Scientist: What surface does this nanobody cover on its target, the bifunctional adenosylcobinamide kinase/adenosylcobinamide-phosphate guanylyltransferase from Eubacteriales?

The target sequence is MVLVTGPFCSGKKTFVREWKGWTQEQLAKHAVWDVQKLAEQAQDLEALCRELSEHDVIIITETGAGVVPIDARERHAREQAGRLGCLLAAKASCVVRVYCGIPTVIKGELE

The starting nanobody is DVQLVESGGGLVQPGGSLRLSCAASESDLMAGPMAWYRQGPGEQRELVAVIGKKGVTIYADSVKGRFTISRDNAKNMVYLLMSNLRPEDTAVYYCNRYLGEPWGQGTQVTVSS

Predicted starting complex, target first:
Amino acid sequence: MVLVTGPFCSGKKTFVREWKGWTQEQLAKHAVWDVQKLAEQAQDLEALCRELSEHDVIIITETGAGVVPIDARERHAREQAGRLGCLLAAKASCVVRVYCGIPTVIKGELE
Amino acid sequence: DVQLVESGGGLVQPGGSLRLSCAASESDLMAGPMAWYRQGPGEQRELVAVIGKKGVTIYADSVKGRFTISRDNAKNMVYLLMSNLRPEDTAVYYCNRYLGEPWGQGTQVTVSS
Repeated sequence: MVLVTGPFCSGKKTFVREWKGWTQEQLAKHAVWDVQKLAEQAQDLEALCRELSEHDVIIITETGAGVVPIDARERHAREQAGRLGCLLAAKASCVVRVYCGIPTVIKGELE
Repeated sequence: DVQLVESGGGLVQPGGSLRLSCAASESDLMAGPMAWYRQGPGEQRELVAVIGKKGVTIYADSVKGRFTISRDNAKNMVYLLMSNLRPEDTAVYYCNRYLGEPWGQGTQVTVSS
């Protein structure tokens, strides 16, 4: 499984489609994106990580930058997203960070 | 053409129950996480529940303990069992792949005494 990470609107889905030569339908079949939103509501992040790892490509948006939120729900969401990202990165054979449309391999090798 | 069709909505009294069904025309539509969404009058569409292909479930806080999402991969069906319904659950309910498009027409649920 390959984990693709990066800020909101960094071009992550576009990178995956161009890298794999996938149509939108193939992307929907083989990848899952915006998984940080699932982490907020999840009771068992390890089970969620195992469920998501059935996909060839997982796309997560980075949410941990900047000032720590005062609101407890926003802090919880940020913490859960970060924990899921770490679990996914540990299982991934390759991690790619996309920033301003530019992919950088930070773990493994991109095939 | 591939599609997802919602059904099972209706008028119910507060405290009542309904079971929504979602039929996928092909198994590929259910290759990953499936979700129920809802949109109340004048509101944005919101996520209600998600179920992964292996059965991991996630619920919005507003429905935890009252709603149960399930799926039958052999029949290409997704279900939402709604219990202890409240007036604020009144909405059009939509089934889709998690973050999928396009949207079907949905099924109306109205909770009123």

Colleague: A mostly helical patch with a short strand, where Trp33, Leu38 and Leu48 lie among charged residues such as Glu25, Lys29, Glu51 and Glu54. Numbering runs sequentially along each chain, not by an antibody scheme. All structures and binding changes here are a model's predictions, not measurements. Each mutant is compared with the reference, the best design so far.

Scientist: What does the nanobody make of threonine in place of Ala31 in CDR1, with phenylalanine in place of Gly52 in CDR2?

Colleague: The modelled interface improves greatly, and this mutant becomes the reference. Both original residues only graze the target. Thr31 hydrogen-bonds to the backbone of the target's Lys29, while Phe52 nestles against its Leu38, Leu48, Glu51 and Leu52. Covering those leucines plausibly helps, though neither mutation is tested alone.

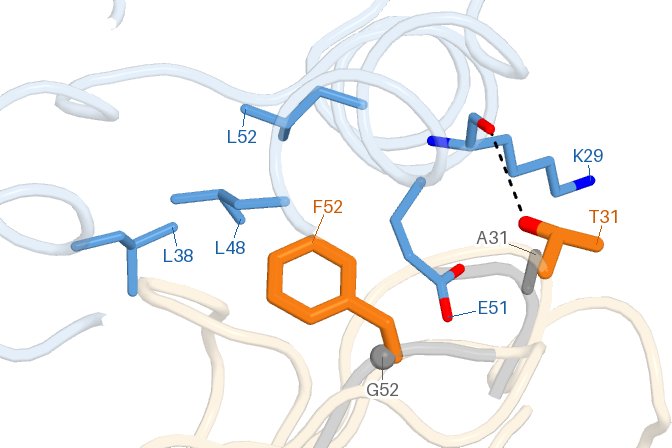
Thr31 and Phe52 near the target's Lys29, Leu38, Leu48, Glu51 and Leu52, with old side chains gray, new ones orange and target residues blue. Dashes in these pictures mark polar contacts in a single prediction; only those that persist from model to model count as bonds in the text.

Scientist: And tyrosine in place of Asp28 in CDR1, with methionine in place of Tyr98 in CDR3?

Colleague: That is predicted to be severely damaging, and the model cannot place the binder reliably. Asp28 forms a salt bridge with the target's Lys29, while Tyr98 touches its Val32 and Leu38 and hydrogen-bonds to its Asp34 backbone. Losing either the charge or the aromatic residue could be responsible.

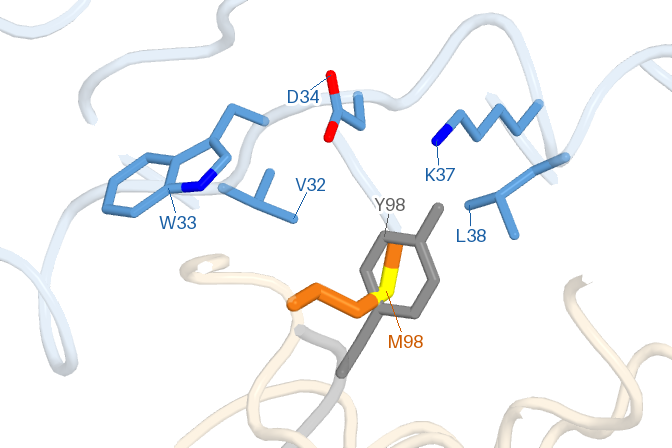
Methionine in place of Tyr98, near the target's Val32, Asp34 and Leu38.

Scientist: What about asparagine in place of Val56 in CDR2?

Colleague: It is far inferior by the score. Valine rests against the target's Ala47 and Glu51. Asparagine hydrogen-bonds to Glu51 but leaves Ala47, and neighbouring backbone bonds to Glu51 disappear. A nonpolar side chain seems to seat this loop better.

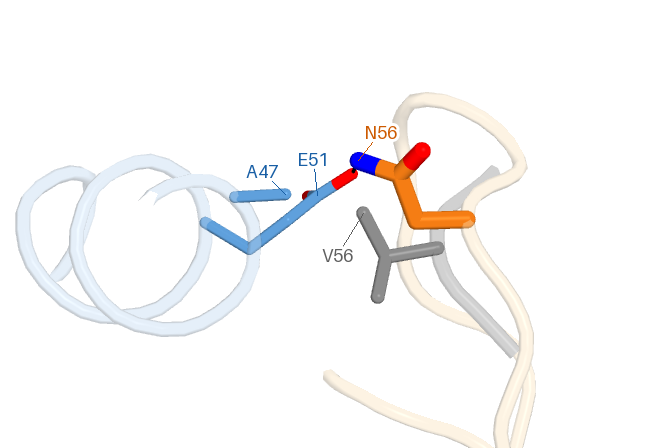
Asparagine in place of Val56, beside the target's Ala47 and Glu51.

Scientist: In CDR1, how about tryptophan in place of Thr31 and tyrosine in place of Gly32?

Colleague: The modelled interface deteriorates. Trp31 leans on the target's Lys29 without threonine's hydrogen bond. Unlike glycine, Tyr32 reaches the target's Glu25, Ala28 and Lys29, but the binder's Pro33 and Val56 lose contacts. The added bulk may shift the binder.

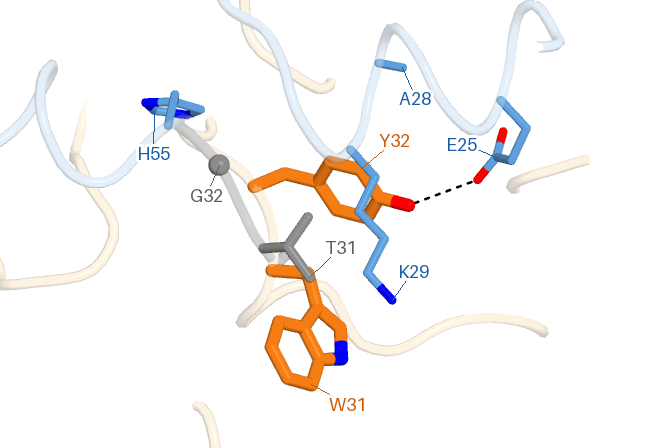
Trp31 and Tyr32 near the target's Glu25, Ala28 and Lys29.

Scientist: Suppose we put tyrosine in place of Phe52?

Colleague: The mutant is predicted to bind far more weakly, with no dependable binding position. The only addition is a hydroxyl, which probably finds too little room or no hydrogen-bond partner among the target's leucines.

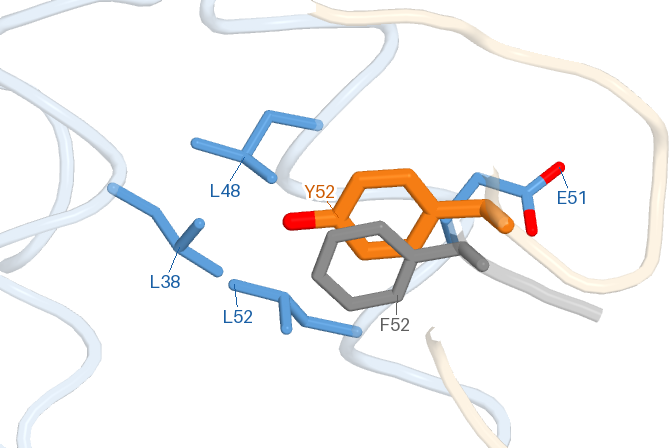
Tyrosine in place of Phe52, by the target's Leu38, Leu48 and Leu52.

Scientist: And glycine in place of Leu99 in CDR3?

Colleague: This is predicted to be advantageous, and it becomes the reference. Leucine lies against the target's Trp33 and Asp34, whereas glycine makes a backbone hydrogen bond to Trp33. Removing the side chain may let the loop approach the strand, although some CDR2 contacts drop away.

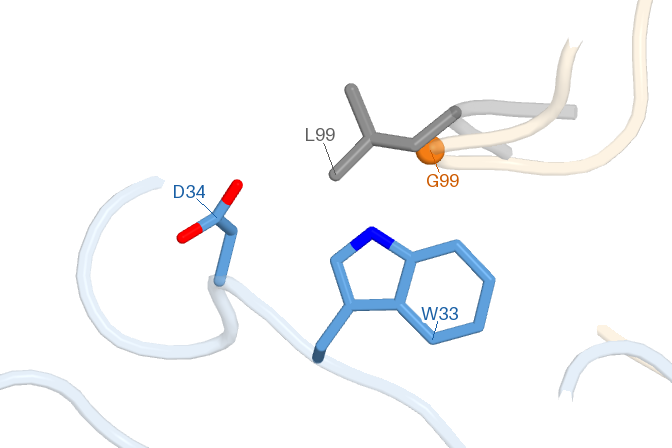
Glycine in place of Leu99, beside the target's Trp33 and Asp34.

Scientist: What happens with asparagine in place of Lys53 in CDR2?

Colleague: It is predicted to be tolerated, with no real gain, so the reference stands. Both residues merely brush the target's Glu51, suggesting that the charge contributes little. Neighbouring residues regain contacts without evident benefit.

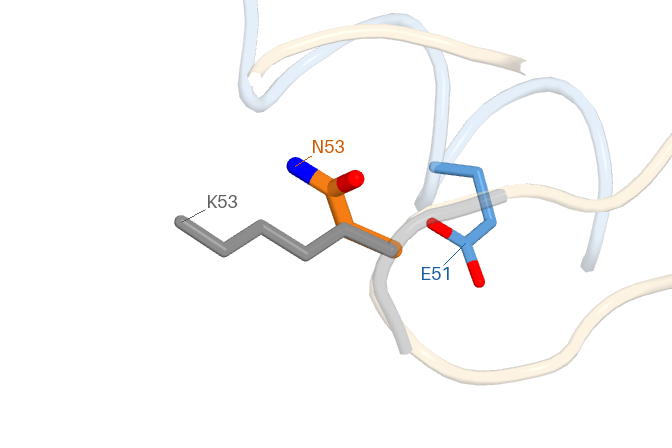
Asparagine in place of Lys53, near the target's Glu51.

Scientist: How about tyrosine in place of Lys54 in CDR2, with lysine in place of Gly100 in CDR3?

Colleague: This mutant is superior by the score and is carried forward. Tyr54 gives up a salt bridge with the target's Glu54, instead lying against Glu51 and Glu54 and bonding to Glu51 through its backbone. Where glycine scarcely touches, Lys100 runs along the target's Ala28 and Trp33 and hydrogen-bonds to its Ala28 and Ala31 backbones. Gly99 loses its bond, but the broader coverage may compensate. Either mutation could drive the gain.

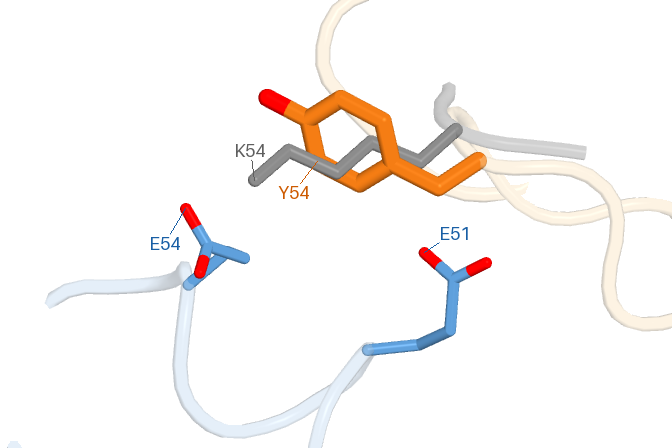
Tyrosine in place of Lys54, beside the target's Glu51 and Glu54.

Scientist: And glycine in place of Pro33 in CDR1, with threonine in place of Tyr54?

Colleague: The modelled interface deteriorates sharply, leaving no trustworthy arrangement. The mutations remove the proline touching the target's Val32 and the ring covering its Glu51 and Glu54. A floppier CDR1, lost coverage or both could explain it.

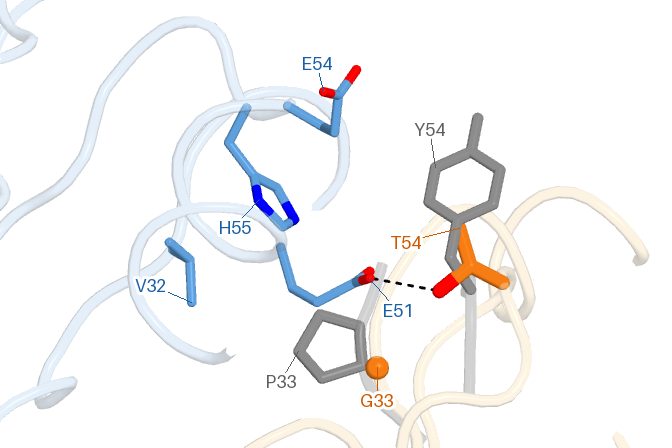
Gly33 and Thr54 near the target's Val32, Glu51 and Glu54.

Scientist: What of tyrosine in place of Ile58 in CDR2, with arginine in place of Lys100?

Colleague: Predicted binding is much weaker. Isoleucine fits against the target's Leu38, Gln41, Ala42 and Leu48, and tyrosine loses Ala42 and Leu48. Arginine keeps lysine's contacts, so I suspect the ring at 58, though it is not tested separately.

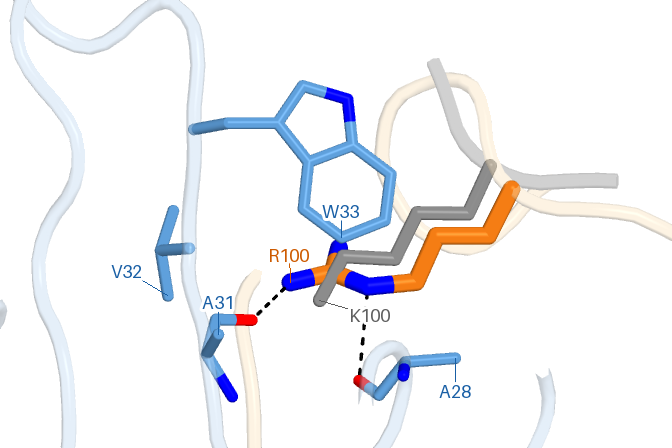
Arginine in place of Lys100, near the target's Ala28, Ala31 and Trp33.

Scientist: Within CDR3, what about histidine in place of Tyr98 and tyrosine in place of Lys100?

Colleague: The pair is inferior by the score. His98 keeps tyrosine's contacts and adds a bond to the target's Trp33 backbone. Tyr100 hydrogen-bonds to the target's Glu25 but loses the Trp33 contact and both of lysine's bonds to the backbone, which may outweigh the gains.

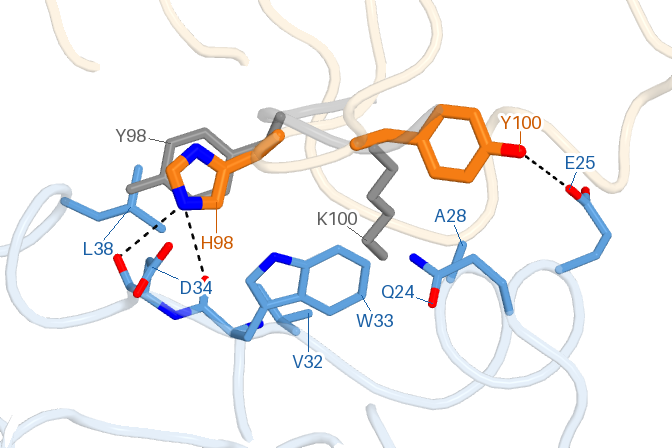
His98 and Tyr100 near the target's Glu25, Ala28, Trp33, Asp34 and Leu38.

Scientist: And arginine in place of Lys53, with tryptophan in place of Tyr54?

Colleague: The score is essentially unchanged, and the reference stays. Arg53 remains peripheral, while Trp54 preserves tyrosine's contacts and adds a hydrogen bond to the target's Glu54. Either ring appears to serve.

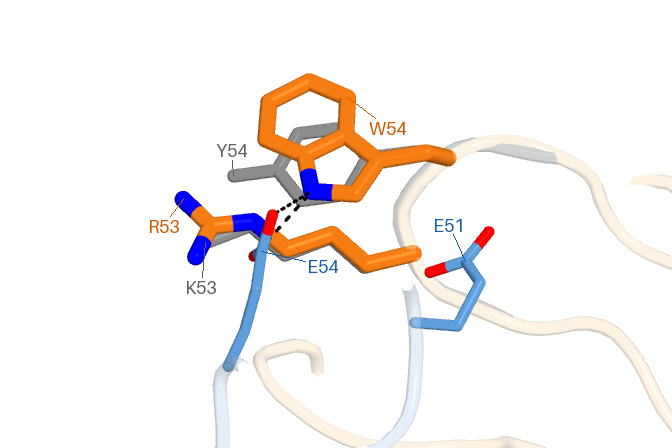
Arg53 and Trp54 beside the target's Glu51 and Glu54.

Scientist: What comes of isoleucine in place of Phe52, with tryptophan in place of Tyr98?

Colleague: They are predicted to be highly damaging. Ile52 no longer reaches the target's Leu48 and Leu52. Trp98 trades the bond to the target's Asp34 for contacts with Trp33 and Lys37, and the binder's Lys100 loses its bonds to the backbone. Too little bulk at 52 and too much at 98 may both contribute.

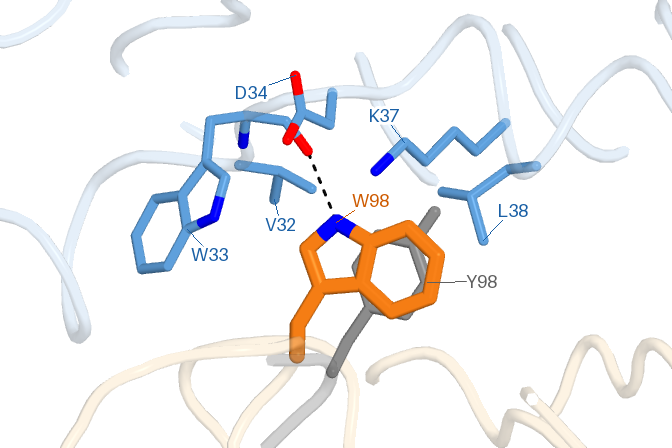
Tryptophan in place of Tyr98, near the target's Trp33, Asp34, Lys37 and Leu38.

Scientist: How does threonine in place of Tyr59 in CDR2 fare?

Colleague: It is predicted to be tolerated, without displacing the reference. Either side chain only skims the target's Gln41, so the ring seems dispensable.

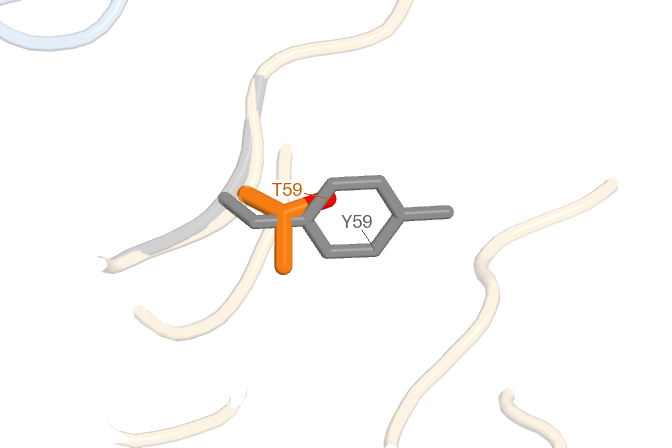
Threonine in place of Tyr59, with no target residue close enough to draw.

Scientist: And histidine in place of both Gly32 and Tyr98?

Colleague: The modelled interface deteriorates greatly. His32 gains a hydrogen bond to the target's Ala28 backbone. His98 still touches the target's Leu38 and Asp34 but lacks tyrosine's hydrogen bond. These small differences hardly explain so large a drop.

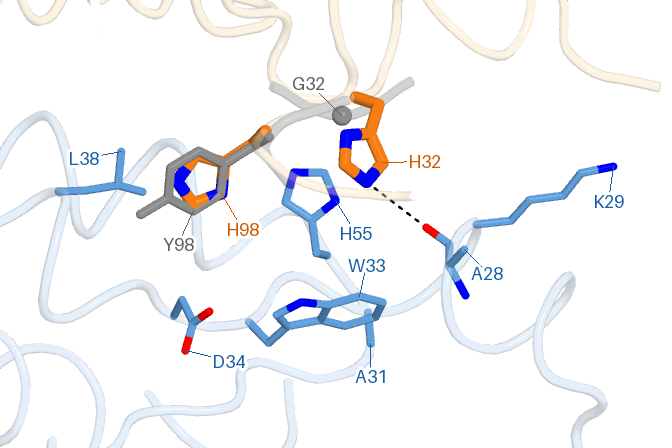
His32 and His98 near the target's Ala28, Asp34 and Leu38.

Scientist: In CDR2, what about tyrosine in place of Gly55 and arginine in place of Tyr59?

Colleague: Predicted binding is about the same, so neither is kept. Position 55 bonds to the target's Glu51 through its backbone, which tyrosine can also do, and Arg59 stays at the fringe by the target's Gln41.

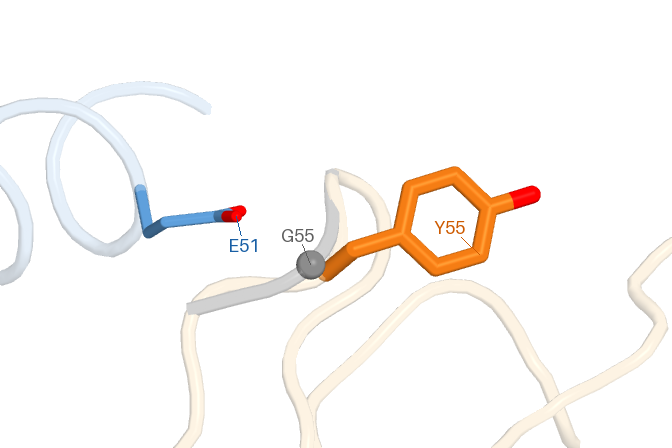
Tyrosine in place of Gly55, near the target's Glu51.

Scientist: And threonine in place of Phe52, with lysine in place of Tyr59?

Colleague: This mutant is predicted to bind more weakly. Thr52 keeps the target's Leu38 and hydrogen-bonds to Glu51, but abandons Leu48 and Leu52. Lys59 adds a backbone bond to the target's Gln41. Since 59 tolerates other substitutions, the lost ring at 52 is the likelier cause.

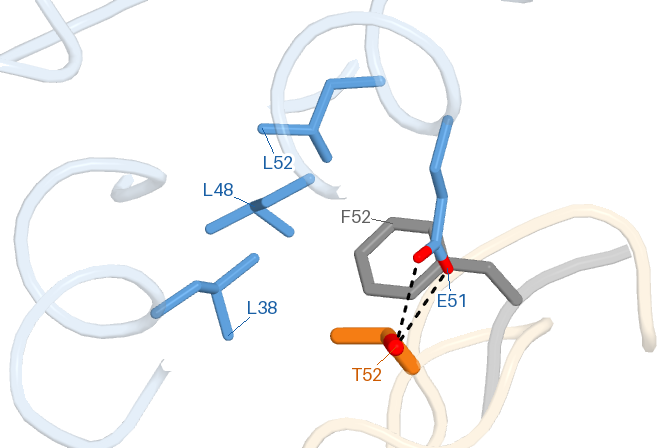
Threonine in place of Phe52, near the target's Leu38, Leu48, Glu51 and Leu52.

Scientist: Which design is best overall?

Colleague: The one carrying Thr31, Phe52, Tyr54, Gly99 and Lys100. It is far superior to the start by the score, and its interface is confidently predicted.

Its sequence is DVQLVESGGGLVQPGGSLRLSCAASESDLMTGPMAWYRQGPGEQRELVAVIFKYGVTIYADSVKGRFTISRDNAKNMVYLLMSNLRPEDTAVYYCNRYGKEPWGQGTQVTVSS

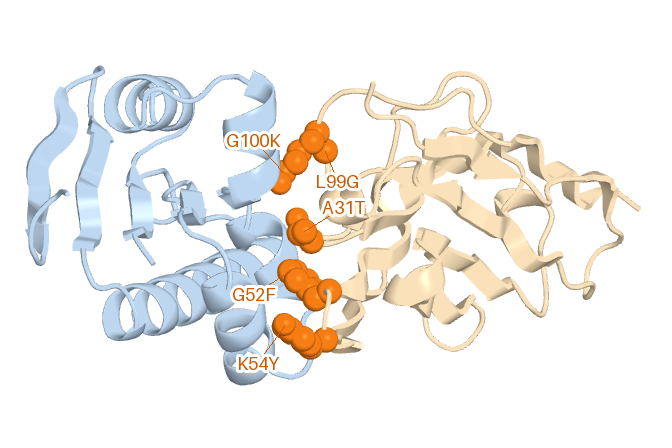
The final complex, with the target pale blue, the binder pale orange and side chains that differ from the start as orange spheres.

Scientist: So what does this target want from a binder?

Colleague: The predictions favor a nonpolar CDR2 core: Phe52 and Ile58 over the target's leucines, and Val56 against its Ala47. Tyrosine or tryptophan at binder position 54 covers the target's Glu51 and Glu54. In CDR3, they favor Tyr98 by the target's Asp34 and Leu38, glycine at 99, and a long basic residue such as Lys100 reaching the target's backbone. The binder's Asp28 and Arg97 pair with the target's Lys29 and Glu25, while positions 53, 55 and 59 look permissive.

They disfavor tyrosine at 52 and asparagine at 56. On the less certain evidence of paired mutations, they also disfavor smaller residues at 52, a ring at 58, bulk at 32, and replacing Pro33 or Tyr98. An extra hydrogen bond seldom seems to repay lost nonpolar contact.